Changes to a minibinder against bleomycin resistance protein

The target, bleomycin resistance protein from Stenotrophomonas: MTALFDRIDTFILPVDDYPAAVAWYAAKLGLQATYVDAGQCLAVLPLAEGASLTLWQRKAGASAVDPRAQAAFPIFATSDAAAALTTLQRRGVRVGELERGDGVVYFRFHDADGNCLEACQTLAC

The starting binder, a helical design of 67 residues: SSEKEKEKEEMVEQVIEAFAPLFEQAYEKFLAAGGNSEEALAALIKALENLYRHMEKTLRMVNRKYQ

A model of the two together, with the target as the first chain:
């Protein structure tokens, strides 16, 4: 059996105010919006590789998602997790502890809307 | 209408302008990686392919929106 899908096209991150979220991702992660749909209140931020991120504004009356519920979250690859952690911390981002796993070094952090994100370094053997 | 065609042209221009610095950043990353290694070139090609795919999708969405 062959996989039905080849890649993830985009990862949606719900936000309270999409222009503010665009500014946050530009300032903290250096990501730029390449498409804005004001009617749908969303912006698309491509990564150099893989999926884009879509910052999609919650509609009025939508239930707030409990940020402590187990939501899926994106993991960014980095060549140096410790340096990335220090950089994000210096930029005022809420960062977690640097963790070590089997062949990886990683940490979690959150955007201004409370979405969980992770940076992960795969160690060379 | 000619107003719709003008809006489409403006939006297409905006998309191209938004992607241009991303292509430039991919090239700058390639130069920073040494520029001559086979590995750096493969990474650049992969990044350019990905950015093109996102840009193509975006332009097709614009085309449909402004028909």
């Amino acid at each position: 059996m062959t996989a039905l899908f080849d890649r993830i096209d985009t990862f949606i991150l719900p936000v309270d105010d999409y222009p503010a979220a665009v500014a946050w991702y530009a300032a903290k992660l250096g990501l730029q919006a390449t498409y804005v749909d004001a009617g749908q209140c969303l912006a698309v931020l491509p990564l150099a590789e893989g999926a884009s991120l879509t910052l999609w504004q919650r509609k009025a009356g939508a239930s707030a998602v409990d940020p402590r519920a187990q939501a899926a979250f994106p993991i960014f690859a980095t060549s140096d997790a410790a340096a990335a952690l220090t950089t994000l911390q210096r930029r005022g981002v809420r960062v977690g502890e640097l963790e070590r796993g089997d062949g990886v070094v990683y940490f979690r952090f959150h955007d201004a809307d409370g979405n969980c994100l992770e940076a992960c370094q795969t160690l060379a053997c | 209408s000619s107003e719709k065609e003008k809006e489409k042209e403006e939006m297409v221009e905006q998309v191209i302008e938004a992607f241009a610095p991303l292509f430039e950043q991919a090239y700058e990353k390639f130069l920073a990686a040494g520029g001559n290694s086979e590995e750096a070139l493969a990474a650049l090609i992969k990044a350019l392919e990905n950015l093109y795919r996102h840009m193509e999708k975006t332009l097709r969405m614009v085309n449909r929106k402004y028909q």

The site combined target strand residues (Arg7, Asp9, Thr34 to Asp37, Val44, Pro46 and Ser52) with loop residues (Gln32, Ala33 and Leu47 to Ala51). Every structure and outcome here was computed, and none was measured. Each design was made from the best so far, called the parent, and compared with it. Below, residues belong to the binder unless marked as the target's.

The first design was p.His54Asn + p.Lys57Arg, both in the second helix. The starting binder had no reliable placement on the target, so neither old residue had known contacts. Predicted binding was reduced. The variant also lacked a placement, leaving no contacts to explain the result.

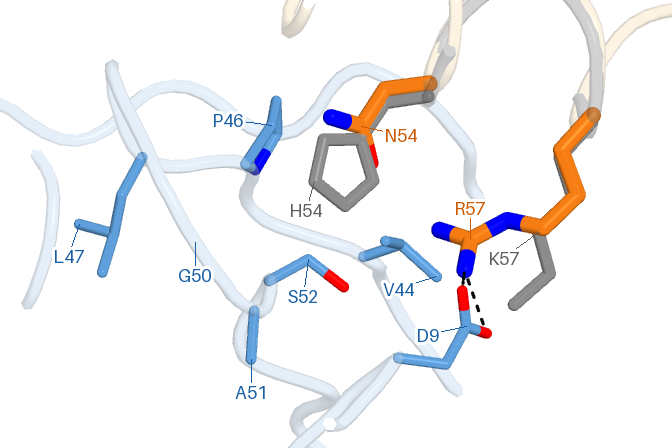
The p.His54Asn + p.Lys57Arg changes near target Asp9, Pro46 and Gly50, with old side chains gray, new ones orange and target residues blue. Each close-up shows one of several predicted models, with close polar atoms joined by dashes; the discussion ignores those that don't recur across predictions.

Next came p.Lys46Arg + p.Ala47Arg, earlier in that helix, again without known contacts. The pair was computed to be favorable and was carried forward. The binder now had a defined position: Arg47 lay against target Ala48 and Glu49, forming a salt bridge with the latter, which Arg46 grazed. Long, positive side chains probably suited this acidic loop.

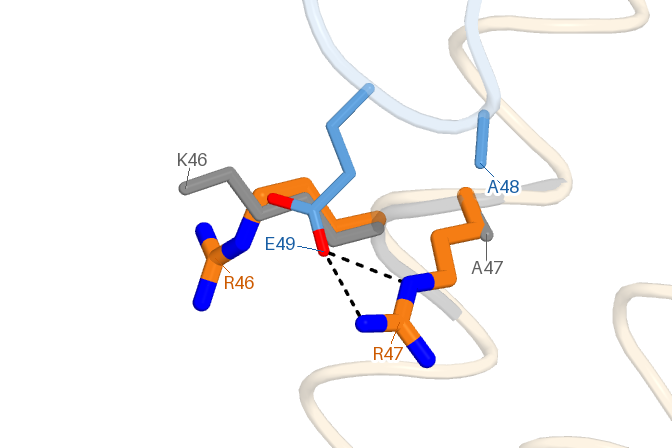
The p.Lys46Arg + p.Ala47Arg changes beside target Ala48 and Glu49.

In p.Asn50Tyr + p.Lys57Tyr, the old asparagine had hydrogen-bonded to the backbone of target Leu47, Ala48 and Gly50, and the lysine had made a salt bridge with target Asp9. Predicted binding was greatly reduced, and the model could no longer place the binder. Tyrosine probably could replace neither the compact amide nor the charge.

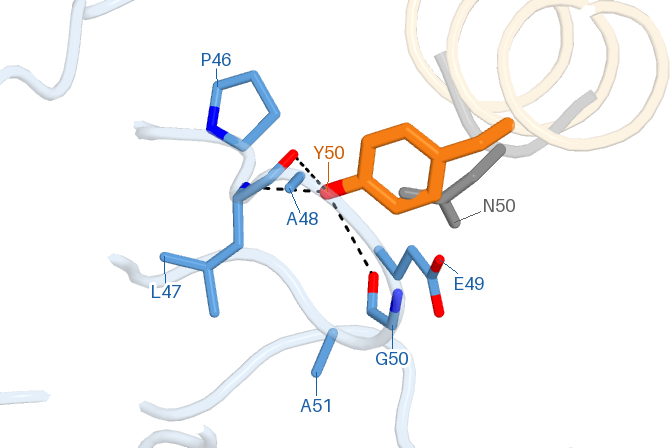
The p.Asn50Tyr change at the target loop from Pro46 to Ala51.

The design p.Phe19Thr + p.His54Leu involved both helices. Phe19 had rested on target Thr34 and Pro46, while His54 had contacted target Pro46, Ala51 and Ser52 and hydrogen-bonded to the target's Gly50 backbone. By the model, this design was far less likely to bind. No dependable arrangement remained, perhaps because threonine covers less surface and leucine's side chain cannot hydrogen-bond.

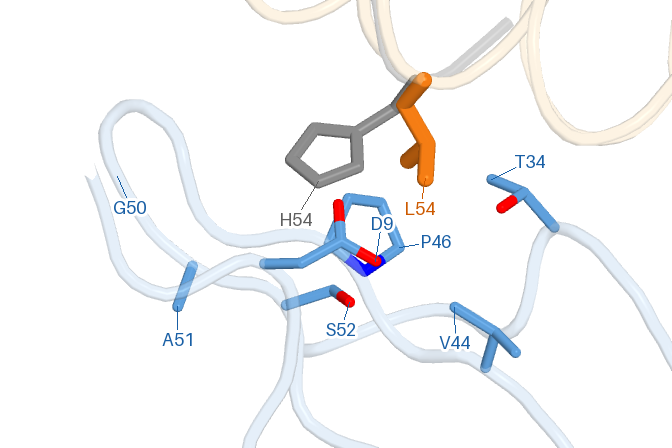
The p.His54Leu change among target Pro46, Gly50, Ala51 and Ser52.

With p.Lys29Arg + p.Thr58Asn, the lysine had brushed target Ala48 and the threonine had leaned on target Tyr35. Predicted binding was improved, and both changes were kept. Arg29 remained marginal, whereas Asn58 retained the Tyr35 contact and added a hydrogen bond to target Thr34. Asn50 also gained contact with target Ala48. The new bond was a plausible cause, though neither change was tested alone.

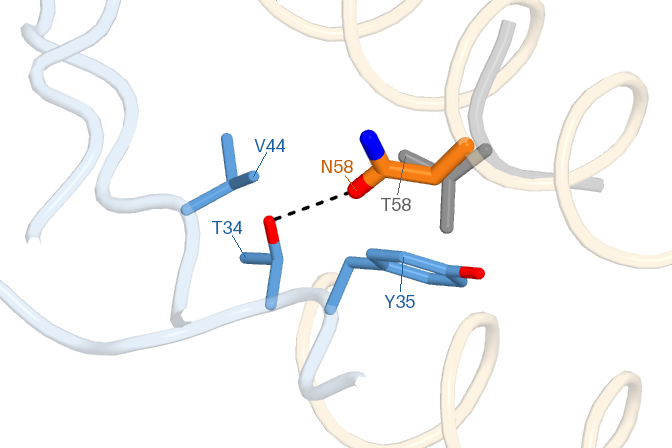
The p.Thr58Asn change beside target Thr34 and Tyr35.

Then came p.Asn50Tyr + p.Arg53Glu. Asn50 had gripped the target's loop backbone, and Arg53 had bonded to the backbone of target Gly50 while lying against the like-charged target Arg7. The pair was predicted to be very harmful, leaving the binder without a reliable position. Any benefit from removing the repulsion was apparently outweighed by lost backbone bonds or tyrosine's bulk.

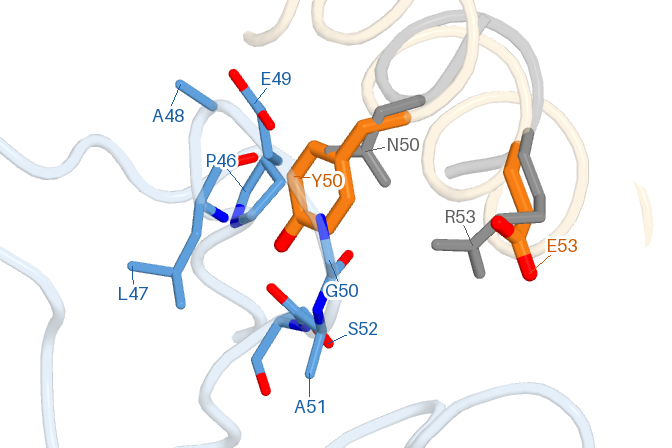
The p.Asn50Tyr + p.Arg53Glu changes, laid onto the parent's pose, near target Leu47 to Ser52.

In p.Val15Ala + p.Met61Val, the valine had just reached target Thr34 and the methionine had lain on target Tyr35. The combination was computed to be unfavorable. Val61 still met Tyr35, but Ala15 had no lasting contact. Phe19 lost target Pro46, while Leu22 settled onto target Thr34 and Pro46, suggesting that the shorter side chains had shifted the fit.

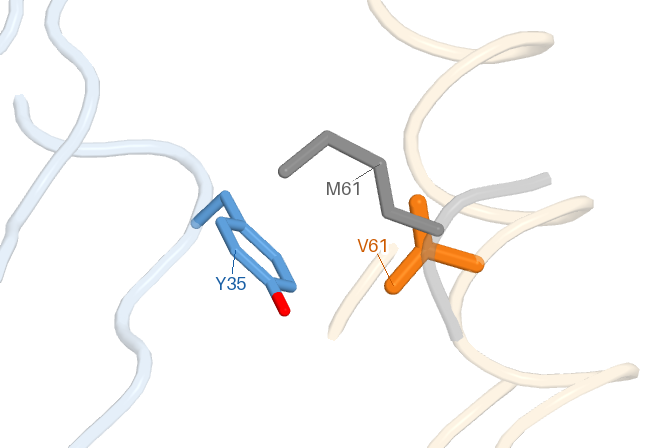
The p.Met61Val change against target Tyr35.

The single change p.Ala18Ser altered a first-helix residue that sat on target Thr34. Predicted binding was essentially unchanged, and the parent stayed. Serine kept the contact and added a hydrogen bond to that residue's backbone, which may merely have repaid the cost of taking its hydroxyl out of water.

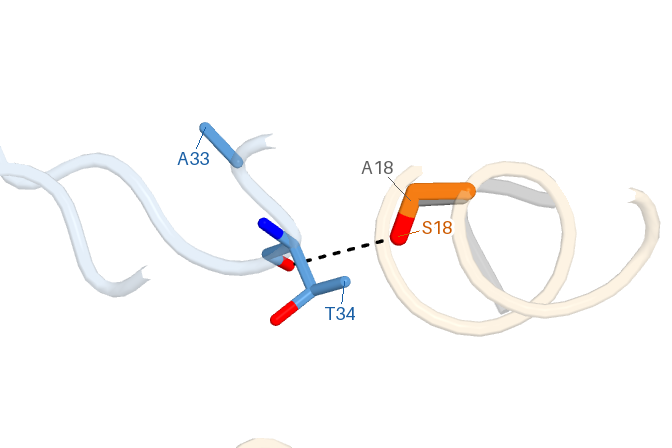
The p.Ala18Ser change beside target Ala33 and Thr34.

For p.Arg53Tyr + p.Lys57Tyr, the old residues had met target Arg7 and Gly50, and target Asp9, respectively. The model made binding much less likely and found no trustworthy placement. Losing the Asp9 salt bridge could have contributed, as could crowding by two rings.

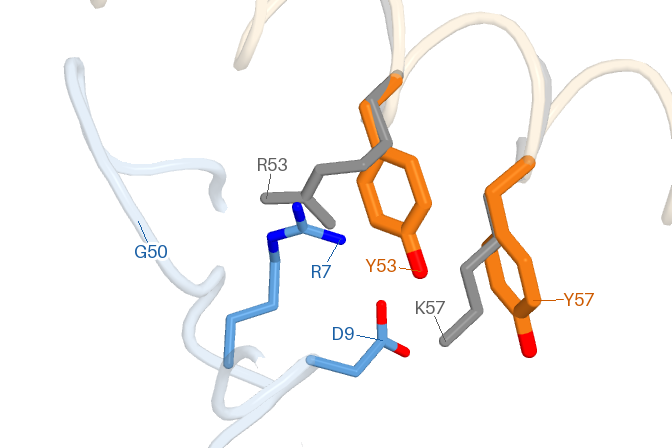
The p.Arg53Tyr + p.Lys57Tyr changes, laid onto the parent's pose, near target Arg7, Asp9 and Gly50.

The design p.Ala18Ser + p.Arg46Glu replaced the alanine on target Thr34 and an arginine that by now formed a salt bridge with target Glu49. Predicted binding was reduced. Ser18 still touched Thr34, but Glu46 put a negative charge beside Glu49, and Asn50 lost its packing on target Ala48. Since the serine alone had been neutral, the charge reversal was the likely cause.

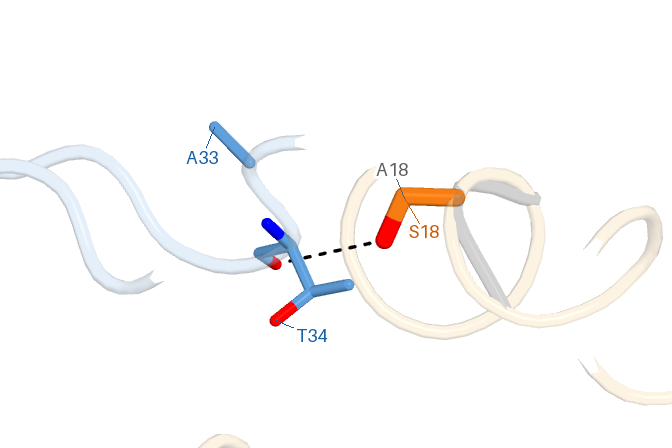
The p.Ala18Ser change with target Ala33 and Thr34.

Late in the second helix, p.Asn63Asp changed a residue with no consistent target contact. It was predicted to be helpful and joined the parent. Asp63 made no consistent contact either, so the interface did not explain the gain.

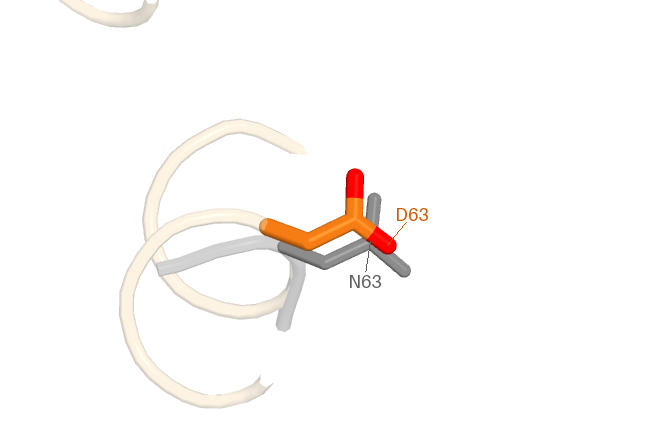
The p.Asn63Asp change, with no target residue close enough to be drawn.

In the first helix, p.Leu22Asn replaced a leucine that skimmed target Gln32, Thr34 and Pro46. This was computed to be unfavorable. Asparagine skimmed the same residues, while Pro21 gained contact with target Gln32 and Arg53 bonded to the target's Gly50 backbone. A polar amide may have suited this partly nonpolar edge, or the helix itself, less well.

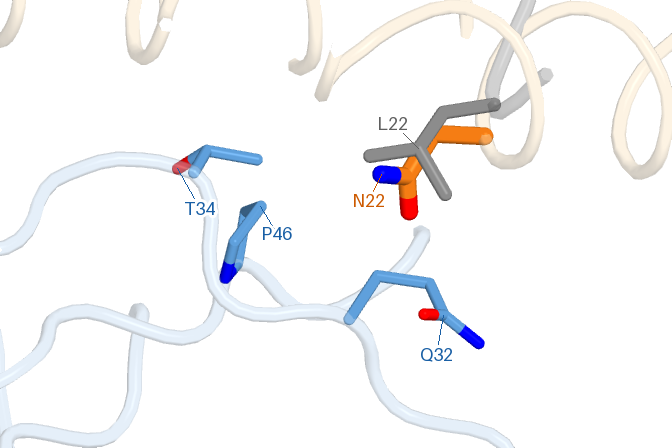
The p.Leu22Asn change near target Gln32, Thr34 and Pro46.

Next, p.Phe19Val + p.Arg47His replaced the ring on target Thr34 and Pro46 and an arginine paired with target Glu49. Predicted binding was sharply reduced, with no clear placement left. Valine is smaller than phenylalanine and histidine is mostly uncharged, so both packing and charge pairing probably suffered.

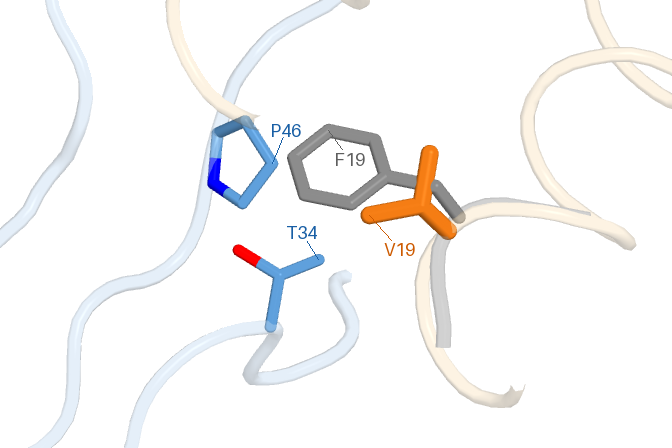
The p.Phe19Val change beside target Thr34 and Pro46.

The design p.Leu22Ile + p.Asn36Gly revisited the leucine near target Gln32, Thr34 and Pro46 and changed an asparagine between the helices that made no lasting contact. By the model it was more likely to bind, and it became the parent. Ile22 touched the same residues lightly, Gly36 stayed clear, and Arg47 regained contact with target Ala48. Isoleucine preserved the nonpolar character and glycine may have eased the turn, but their shares were unresolved.

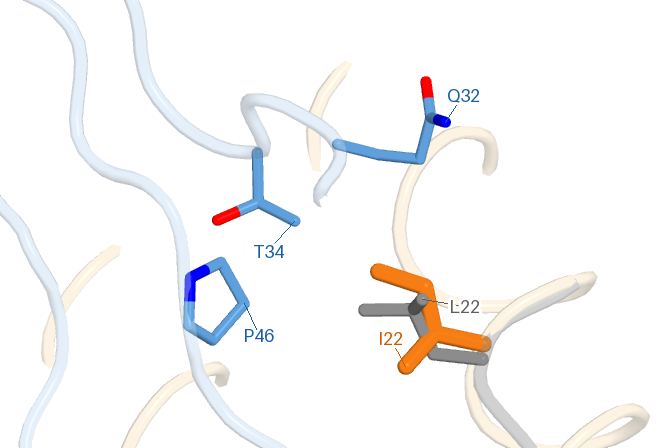
The p.Leu22Ile change near target Gln32, Thr34 and Pro46.

In p.Ala18Ser + p.Tyr66Phe, the alanine had rested on target Thr34 and the tyrosine had no regular partner. The pair was predicted to be harmless but no help, and was not kept. Ser18 stayed on Thr34 and Phe66 stayed away from the target. Ile22 gained packing on target Gln32 while Met11 lost target Tyr35, perhaps an even trade.

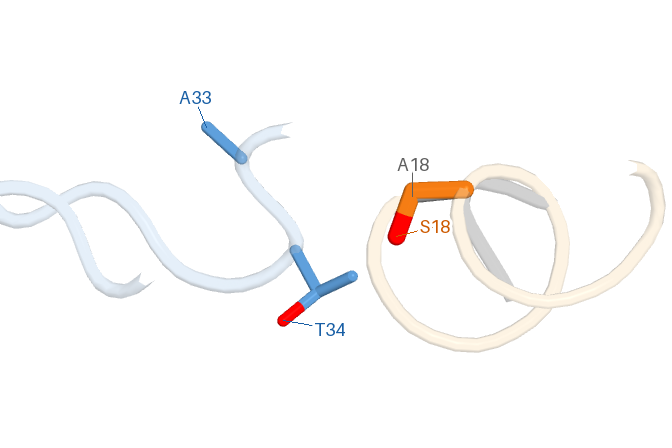
The p.Ala18Ser change next to target Ala33 and Thr34.

The design p.Ala18Ser + p.Tyr52Thr paired the same change at target Thr34 with one at another tyrosine lacking steady contact. Predicted binding was about unchanged, so the parent remained. Ser18 again met Thr34, and Thr52 found no partner. New packing by Ile22 on target Gln32 and Leu51 on target Ala48 apparently added little.

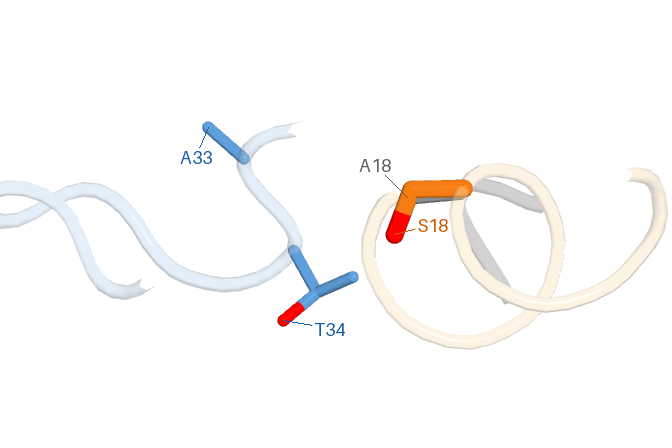
The p.Ala18Ser change alongside target Ala33 and Thr34.

The best design carried p.Leu22Ile + p.Lys29Arg + p.Asn36Gly + p.Lys46Arg + p.Ala47Arg + p.Thr58Asn + p.Asn63Asp. Its predicted binding was greatly improved over the start, and its interface was confidently modelled.

Its sequence was: SSEKEKEKEEMVEQVIEAFAPIFEQAYERFLAAGGGSEEALAALIRRLENLYRHMEKNLRMVDRKYQ

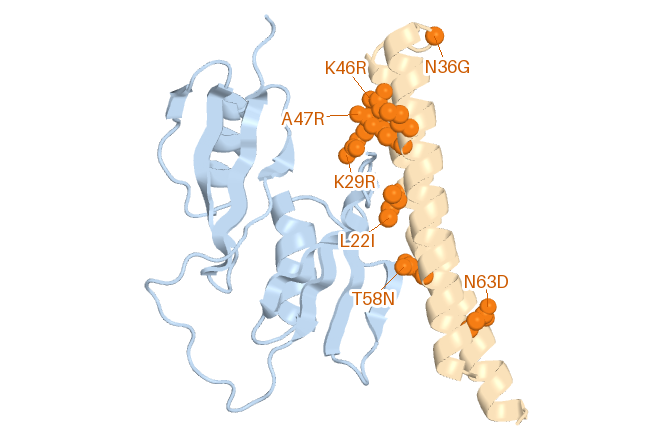
The final complex, with the target pale blue, the binder pale orange and side chains that differ from the start as orange spheres.

The predictions favored positive side chains facing the target's acids: Arg46 and Arg47 at Glu49, and Lys57 at Asp9. Lys65 also paired with target Asp37, though it was never varied. They favored fitted hydrogen-bonding groups, with Asn50 and His54 on the target's loop backbone and Asn58 at target Thr34. Nonpolar packing came from Phe19 on target Thr34 and Pro46, and from Met11, Met61 and Val62 on target Tyr35. Position 18 accepted alanine or serine, and position 22 did better with a hydrophobic residue than with asparagine.

The predictions argued against an acid at 46, tyrosine at 50, 53 or 57, smaller residues at 19, and replacing Arg47 or His54. Arg53 sat beside a like charge, yet neither design replacing it was favored. Most of these warnings came from paired changes, so they applied more firmly to the combinations than to any one residue.